User: The target is a DUF177 domain-containing protein: MAQRTDSYDIGRLGLTSGEGRRVDLEVHVEPFEYGGSTYGVQPELVPLRLDISRTTGDGWALRMRFAAQVDGPCMRCLDPASPTFDVDSYEVHQPGAGDADLLSPYMGEELDVAGWARDALALALPAQIKCRPDCAGLCPKCGANLNEDPDHAHEAEPDPRWAKLSELKFD

The starting design is a 65-residue minibinder: DNPIYIPYIFEEDGKYYLNVFVIFEFKGKRYRAYIKIEEVEEGAPPELTEEIKKEALRKAKEILQ

Predicted structure:
């Protein structure tokens, strides 16, 4: 397994209220399950920018930015998909905010950078991971890849009245 | 309910900005928003005035629309 920076001790930065620091890290984002399939993340060590700001009252405002390639099957046509997603995620950790503490789940003894990065990537994903944005998918009758054969048709098609249901108005 | 405001400062493209994290309630649901307010000098404390609170909340509600 490659060497990685999974967590970061932001408390050792010595920041006072209003001060901030930008840190460039490399993190490993573990493979994840999405839509019934397992997806891997590239590169093995993802370059990640972490902006850290010390709030008033002993808290932190954090911003994490990175780009990652997600590798796995296209959810429409099952061909390999390797799209890249940009992540821009914010977290606030403020003990004593209002009536109760506002605590980030990623703040323990150290900031859980890898866990946050994984969750933030998952939230940035589309409903379906596709090989291309306009993937046509598979023919429901025979499983042919409609991206490769857009004029795909079967002989002696049934009455097309069901096909005209796509003209139904929404709203 | 009273909104929660947490001011903080982030740098973007060599400039420093006051931001406010806002938690507020609207029609029985709680919302969270990260609002950029204004450019400030490097080293400025993250101040929270009543006018900054009003602007942060106004902008946060615009996001809902």
């Amino acid at each position: 397994m490659a060497q990685r920076t999974d967590s970061y001790d932001i408390g050792r930065l010595g920041l006072t209220s209003g001060e901030g620091r930008r840190v460039d890290l490399e993190v490993h984002v573990e493979p994840f399950e999405y839509g019934g399939s397992t997806y891997g993340v590239q590169p093995e060590l993802v370059p990640l920018r972490l902006d850290i700001s010390r709030t008033t009252g002993d808290g932190w405002a954090l911003r994490m930015r990175f780009a990652a390639q997600v590798d796995g099957p296209c959810m429409r046509c099952l061909d390999p998909a390797s799209p890249t997603f940009d992540v821009d995620s914010y977290e606030v950790h403020q003990p004593g905010a209002g009536d109760a503490d506002l605590l980030s789940p990623y703040m323990g003894e150290e900031l859980d950078v890898a866990g946050w990065a994984r969750d933030a990537l998952a939230l940035a994903l589309p409903a379906q991971i596709k090989c291309r944005p306009d993937c046509a998918g598979l023919c429901p009758k025979c499983g042919a890849n409609l991206n490769e054969d857009p004029d795909h048709a079967h002989e002696a098609e049934p009455d097309p009245r069901w096909a005209k249901l796509s003209e139904l108005k929404f709203d | 309910d009273n909104p929660i405001y947490i001011p903080y400062i982030f740098e973007e493209d060599g400039k420093y900005y006051l931001n406010v994290f806002v938690i507020f309630e609207f029609k029985g649901k709680r919302y969270r928003a990260y609002i950029k307010i204004e450019e400030v000098e490097e080293g400025a404390p993250p101040e929270l005035t009543e006018e900054i609170k009003k602007e942060a909340l106004r902008k946060a509600k615009e996001i809902l629309q």

How does it sit?

Advisor: Every structure and effect on binding here comes from computation, not experiment. The binder's first strand lies along the target's sheet, with I9 and E11 making backbone hydrogen bonds to target S53 and R22. Binder F10 nestles among target D51, S53, A61, L62, R63 and Y90, while the second and third strands cover target Y90, V92 and L102.

User: Binder I4 touches target A97 and G98, E12 pairs with target R63, and F21 covers target V92 and L102. What is the net effect of I4P/E12D/F21S?

Advisor: A large predicted loss in binding, with no reliable placement. Proline may disturb the first strand, aspartate shortens the reach to target R63, and serine removes hydrophobic surface.

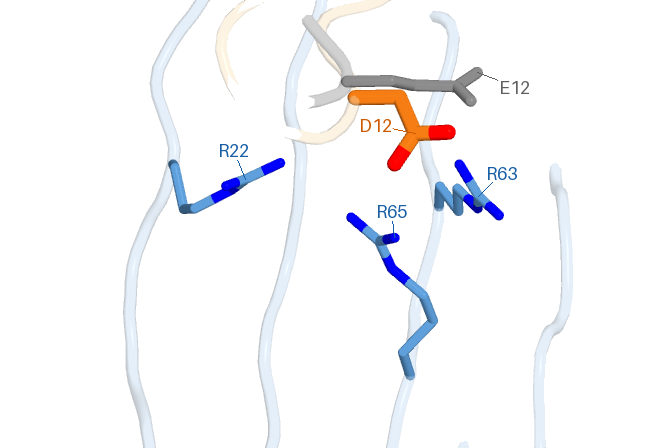
E12D overlaid on the earlier pose near target R22, R63 and R65, with the old side chain gray, the new orange and target residues blue. These views use one predicted model apiece and draw its polar contacts as dashes; the description keeps to bonds found in a majority of the models.

User: Is binding worse or better with P7N/E12P? P7 grazes target T55, and E12 has that salt bridge.

Advisor: Far worse, in the prediction, and the mutant finds no settled position. Proline at 12 lacks both the charge and the backbone NH, which plausibly unsettles the strand.

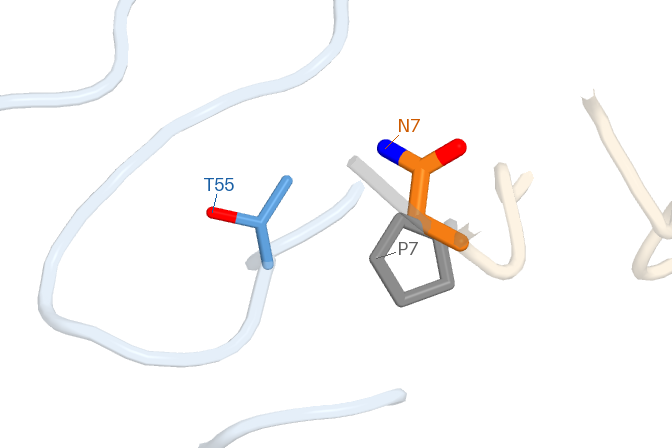
P7N overlaid on the earlier pose beside target T55.

User: I6 rests against target T55, V92 and Q94, and second-strand I23 against target L102. Which way does affinity move with I6V/I23S?

Advisor: Upward, as modelled, making this the current lead. V6 keeps the same partners, S23 only brushes target L102, and binder I4 now reaches that leucine. Smaller side chains may let the sheet settle closer.

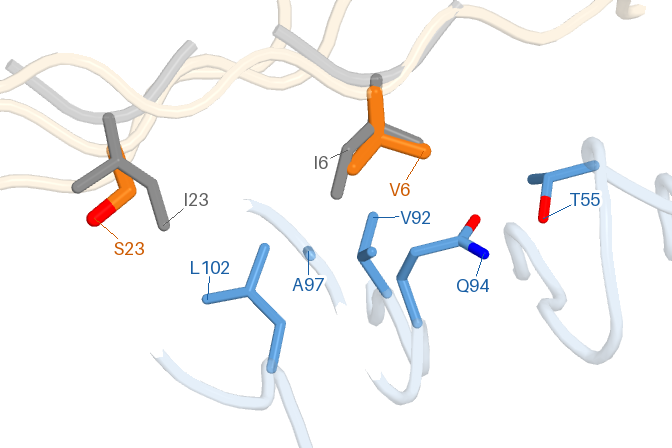
I6V/I23S with target T55, V92, Q94, A97 and L102.

User: Any binding penalty from I9V/F10I? I9 bonds to target S53 through the backbone, and F10 fills the patch around target A61.

Advisor: Yes, a heavy predicted penalty, with no trustworthy pose. Isoleucine probably cannot span the surface that a flat ring covers, though I9V may contribute.

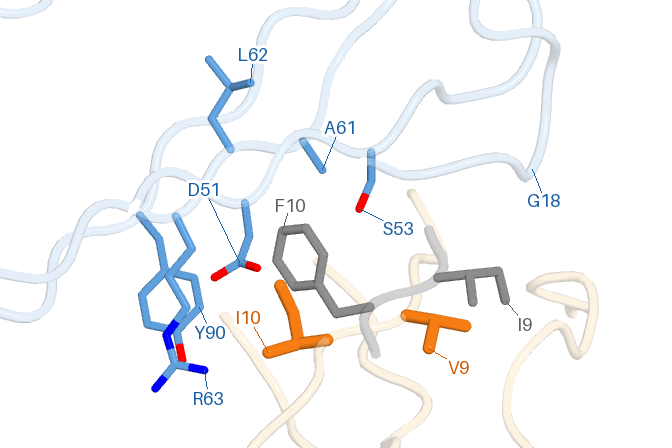
I9V/F10I with target G18, D51, S53, A61, R63 and Y90.

User: I4 contacts target A97 and L102, and Y8 leans on target A61. I'm worried I4L/Y8E might wreck binding. Should I be?

Advisor: Yes, binding is predicted to worsen sharply, and the placement becomes uncertain. Burying a glutamate against alanine is a likely cost, although leucine's effect is not separated out.

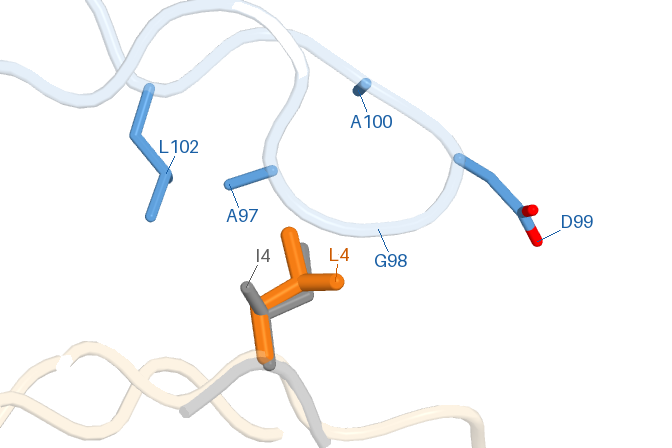
I4L overlaid on the earlier pose near target A97, D99 and L102.

User: E11 makes a backbone bond and salt bridge with target R22. Third-strand Y34 touches target Y90 and V92 and bonds to the former's backbone. Is E11K/Y34F predicted to improve on the current lead?

Advisor: No, it is roughly equal and is not kept. K11 hardly reaches target R22, while F34 lies against target Y90, E91 and V92 without the hydrogen bond. Binder F10 loses some packing, but E12 picks up a salt bridge to target R22, perhaps compensating.

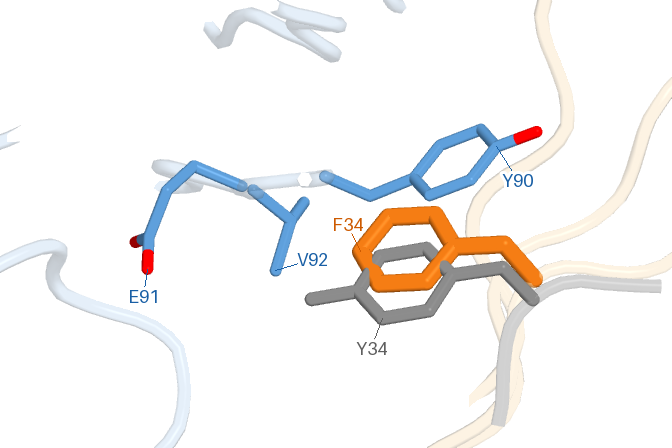
Y34F with target Y90, E91 and V92.

User: What is the net effect of I9V/E11K, at the residues whose backbone bonds hold target S53 and R22?

Advisor: A large net loss in computed binding. V9 keeps its bond, but K11 only skims target R22. Since E11K is tolerated alongside Y34F, suspicion falls on I9V or the combination, though the contacts do not show why.

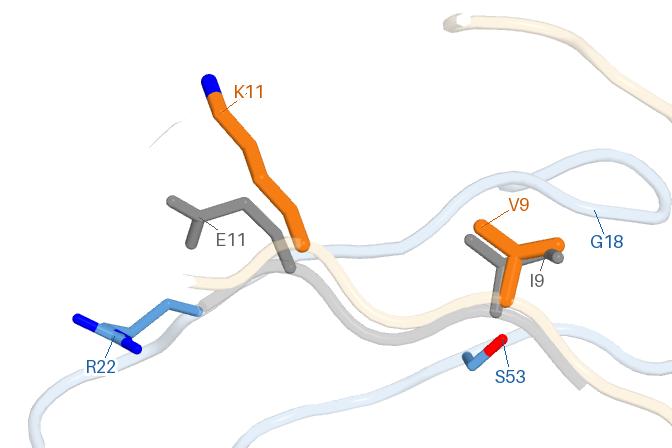
I9V/E11K with target G18, R22 and S53.

User: F21 covers target V92 and L102, while third-strand A33 and I35 have no lasting target contact. Is binding worse or better with F21L/A33I/I35F?

Advisor: Worse, by prediction. L21 retains only target V92, I33 and F35 stay off the target, and binder Y34 loses its hydrogen bond. Bulkier neighbours on either side might shift that tyrosine.

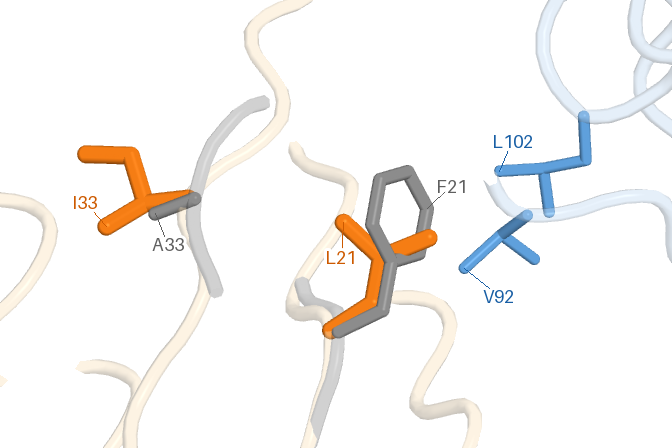
F21L/A33I with target V92 and L102.

User: Loop residue N2 has no stable partner, P7 grazes target T55, and E11 holds target R22. Where does affinity go with N2K/P7K/E11D?

Advisor: Steeply downward in the model, leaving no dependable pose. Aspartate may be too short for target R22, and added lysines may suit this arginine-bearing surface poorly.

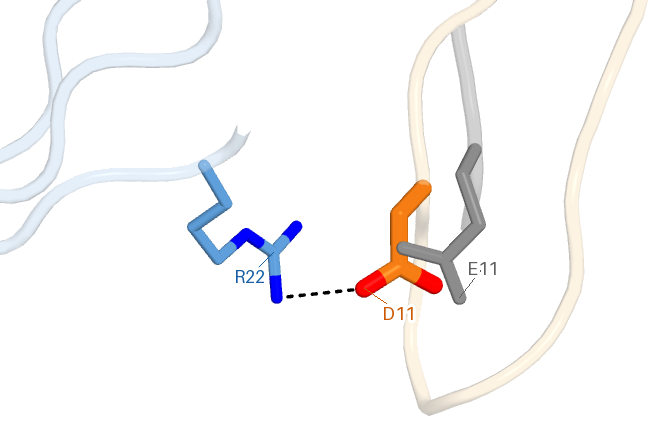
E11D beside target R22.

User: V6 sits against target T55, V92 and Q94, and E12 pairs with target R63. Any penalty from V6E/E12Q?

Advisor: Yes, a severe one is expected, and no clear docking emerges. The mutant puts charge into a packed site and neutralizes a salt bridge, either of which could be responsible.

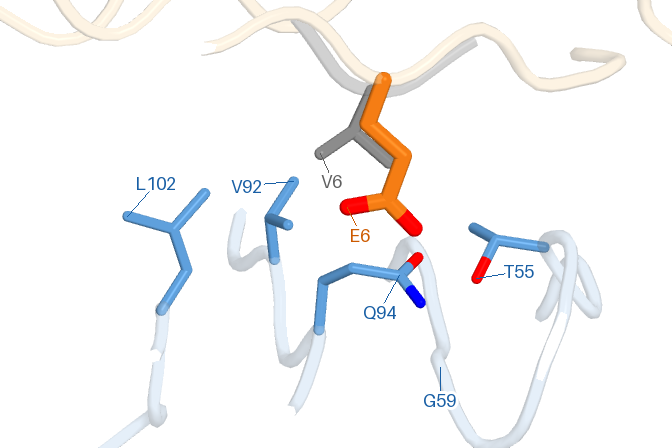
V6E overlaid on the earlier pose near target T55, V92, Q94 and L102.

User: F21 lies on target V92 and L102, and loop residue P45 makes no regular contact. Should I worry about F21A/P45Y?

Advisor: No, it is predicted to enhance binding and becomes the current lead. A21 still touches target V92, and Y45 reaches target T56. Binder S23, R32 and Y34 gain packing on target L102, V92 and E91 respectively, though Y34 loses its hydrogen bond. A closer fit, the new loop contact or both could explain the gain.

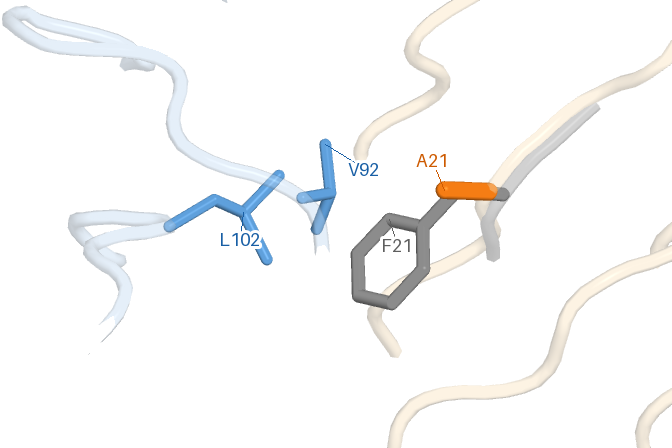
F21A with target V92 and L102.

User: Y8 now meets target S53 and A61, and loop residue P46 meets target G18. Would Y8M/P46Y be an improvement?

Advisor: No, a predicted step backward. M8 keeps only target A61, and Y46 finds no steady partner. Binder E11 gains bonds to target R49 and R65, but I9 loses its backbone bond to target S53, suggesting that the strand slips.

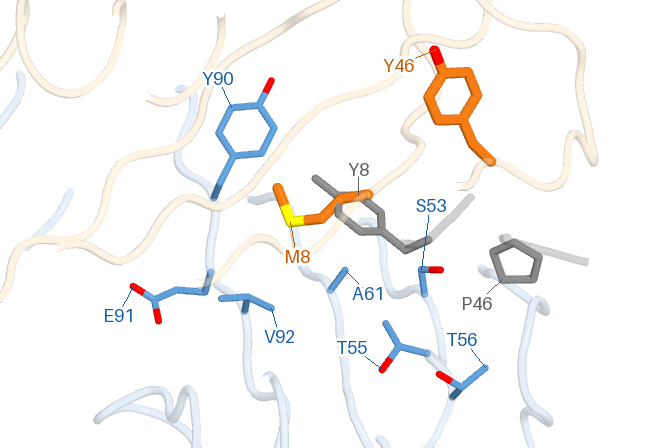
Y8M/P46Y with target S53, T55, T56, A61 and Y90.

User: I4 touches target A97 and L102, Y34 spans target Y90 to V92, and Y45 meets target T56. What is the net effect of I4V/Y34R/Y45G?

Advisor: A net loss in predicted binding. V4 contacts target A100 and L102, R34 keeps only target Y90, and G45 loses contact. Removing both aromatic rings probably thins the packing.

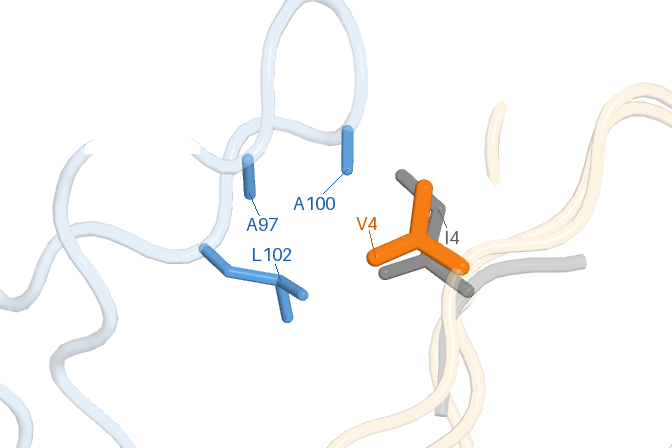
I4V with target A97, A100 and L102.

User: F10 fills its broad patch, now including target I52. Third-strand R30 has no steady partner, and loop residue A44 brushes target G18. Is F10L/R30Y/A44P worse or better?

Advisor: Much worse as computed, without a credible pose. As with F10I, an aliphatic side chain may be a poor replacement for the ring, but neither mutant isolates that change.

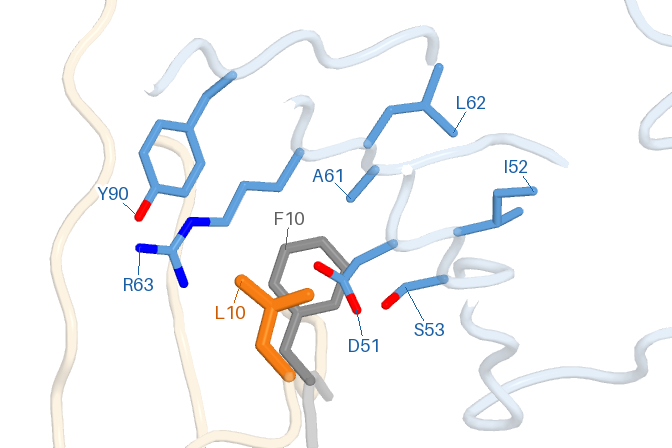
F10L with target D51, I52, S53, A61, L62, R63 and Y90.

User: Which way does affinity move with R30P/Y34F/P46T? R30 is free, Y34 covers target Y90 to V92, and P46 touches target G18.

Advisor: Downward, the model predicts. F34 keeps those partners, P30 makes no contact, and T46 merely grazes target T56. Binder N2 gains a hydrogen bond to target D99, while I4 leaves target L102. Proline in a strand or the altered loop seems a likelier cause than F34.

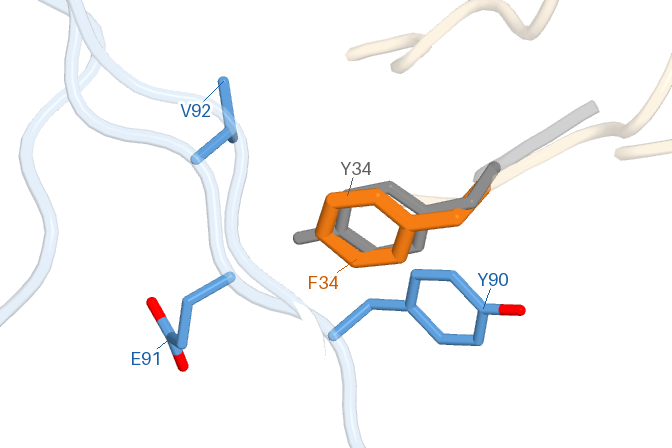
Y34F against target Y90, E91 and V92.

User: I4 rests on target A97 and L102, third-strand R32 on target V92 and L102, and loop residue E42 on nothing consistently. Any penalty from I4S/R32K/E42K?

Advisor: None; it is a predicted bonus, and this becomes the current lead. S4 hydrogen-bonds to target D99, K32 touches target V92 and bonds to the backbone of target D101, and K42 stays free. Binder R30 gains a salt bridge to target D101, and Y45 takes over target G18 from P46. Polar partners appear to suit the target's acidic loop.

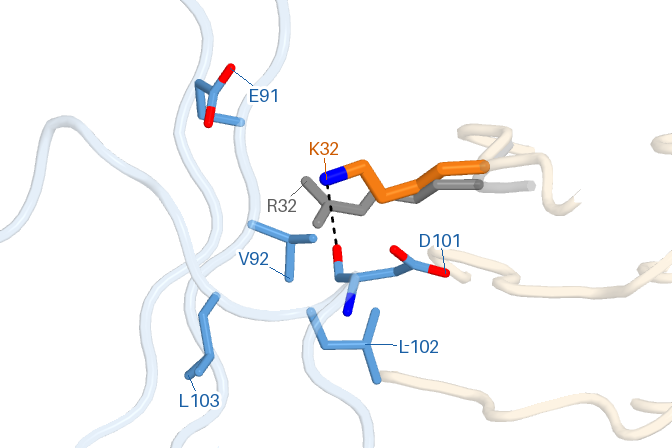
R32K with target E91, V92, D101, L102 and L103.

User: Y8 touches target A61, A21 touches target V92, and R30 pairs with target D99 and D101. Should I fear Y8W/A21V/R30E?

Advisor: Yes, predicted binding falls greatly, and the pose is unresolved. Glutamate would likely repel both aspartates, and the larger side chains could add crowding.

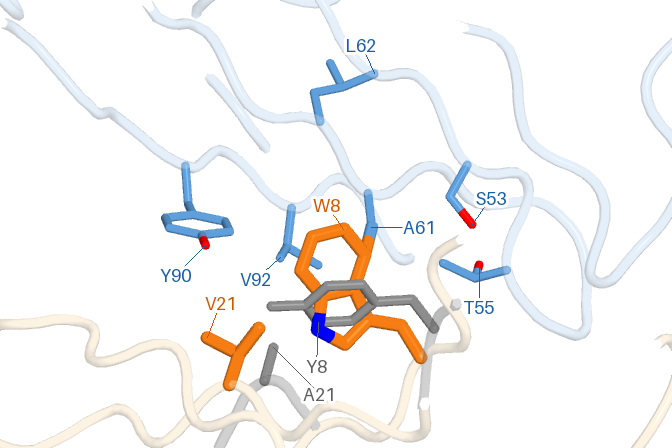
Y8W/A21V with target S53, T55, A61, Y90 and V92.

User: K32 engages target V92 and D101, and Y45 covers target S17, G18, T55 and T56. Does K32R/Y45G improve on the current lead?

Advisor: No, it is a modelled step backward. R32 bonds to the backbone of target V92 and L103, but G45 touches nothing steadily, leaving binder P46 to meet target G18 and T56. Binder S4, S23 and R30 each lose a contact with target D99. Both the missing ring and the looser hold on that loop may matter.

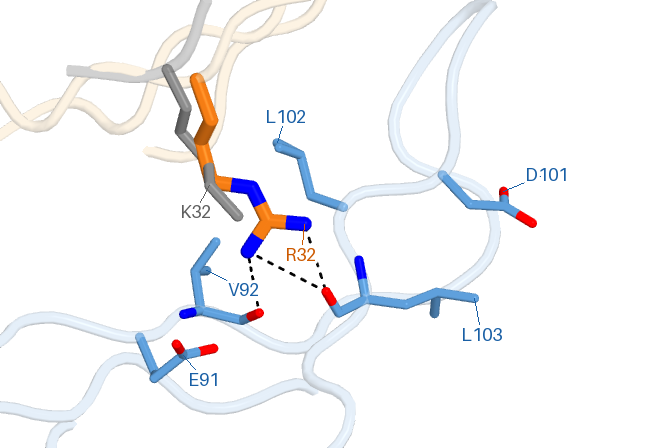
K32R with target E91, V92, D101, L102 and L103.

User: V6 contacts target T55, V92, Q94 and L102, F10 fills the central patch, and Y34 covers target Y90 to V92. What is the net effect of V6M/F10Y/Y34I?

Advisor: A large predicted loss. The binder moves elsewhere, with M6 on target R76, L78 and L138, Y10 on target P140 and K141, and I34 on target C142 and G143. The original site presumably cannot accommodate these shapes together.

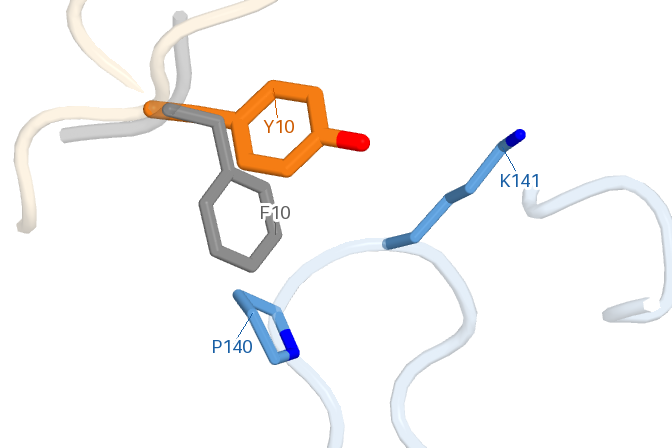
F10Y near target P140 and K141, with the old binder overlaid on the new pose.

User: Which design comes out best overall?

Advisor: The current lead, carrying I4S/I6V/F21A/I23S/R32K/E42K/P45Y, is predicted to bind far better than the start, with a confidently modelled interface. Its sequence is: DNPSYVPYIFEEDGKYYLNVAVSFEFKGKRYKAYIKIEEVEKGAYPELTEEIKKEALRKAKEILQ

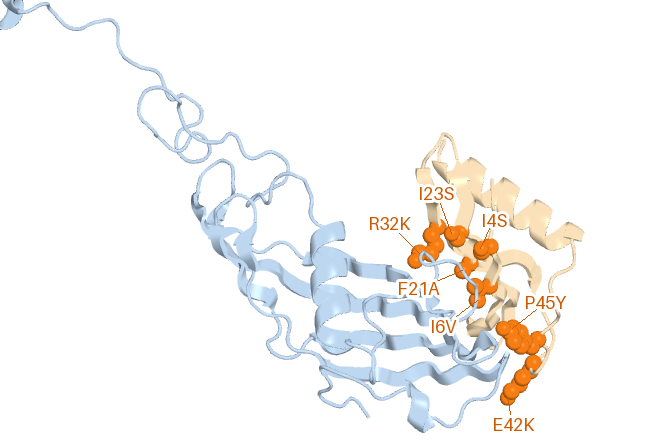
The whole final complex, with the target pale blue, the binder pale orange and side chains that differ from the start as orange spheres.

User: What does this target want from a binder?

Advisor: The predictions favor a first strand held by backbone bonds from I9 and E11 to target S53 and R22, with phenylalanine at 10 in the central patch and glutamates at 11 and 12 facing target R22 and R63. They favor compact binder residues at 6, 21 and 23 near target V92 and L102, and aromatic rings at 8, 34 and 45 against target A61, Y90 and T56 respectively. For the target's acidic loop at D99 and D101, they favor serines at binder positions 4 and 23 and positive side chains at 30 and 32.

They argue against replacing binder F10, shortening I9, putting acids at 6, 8 or 30, adding prolines to strands, or stripping the ring from 45. Because every mutant combines substitutions, these preferences for individual positions remain inferences.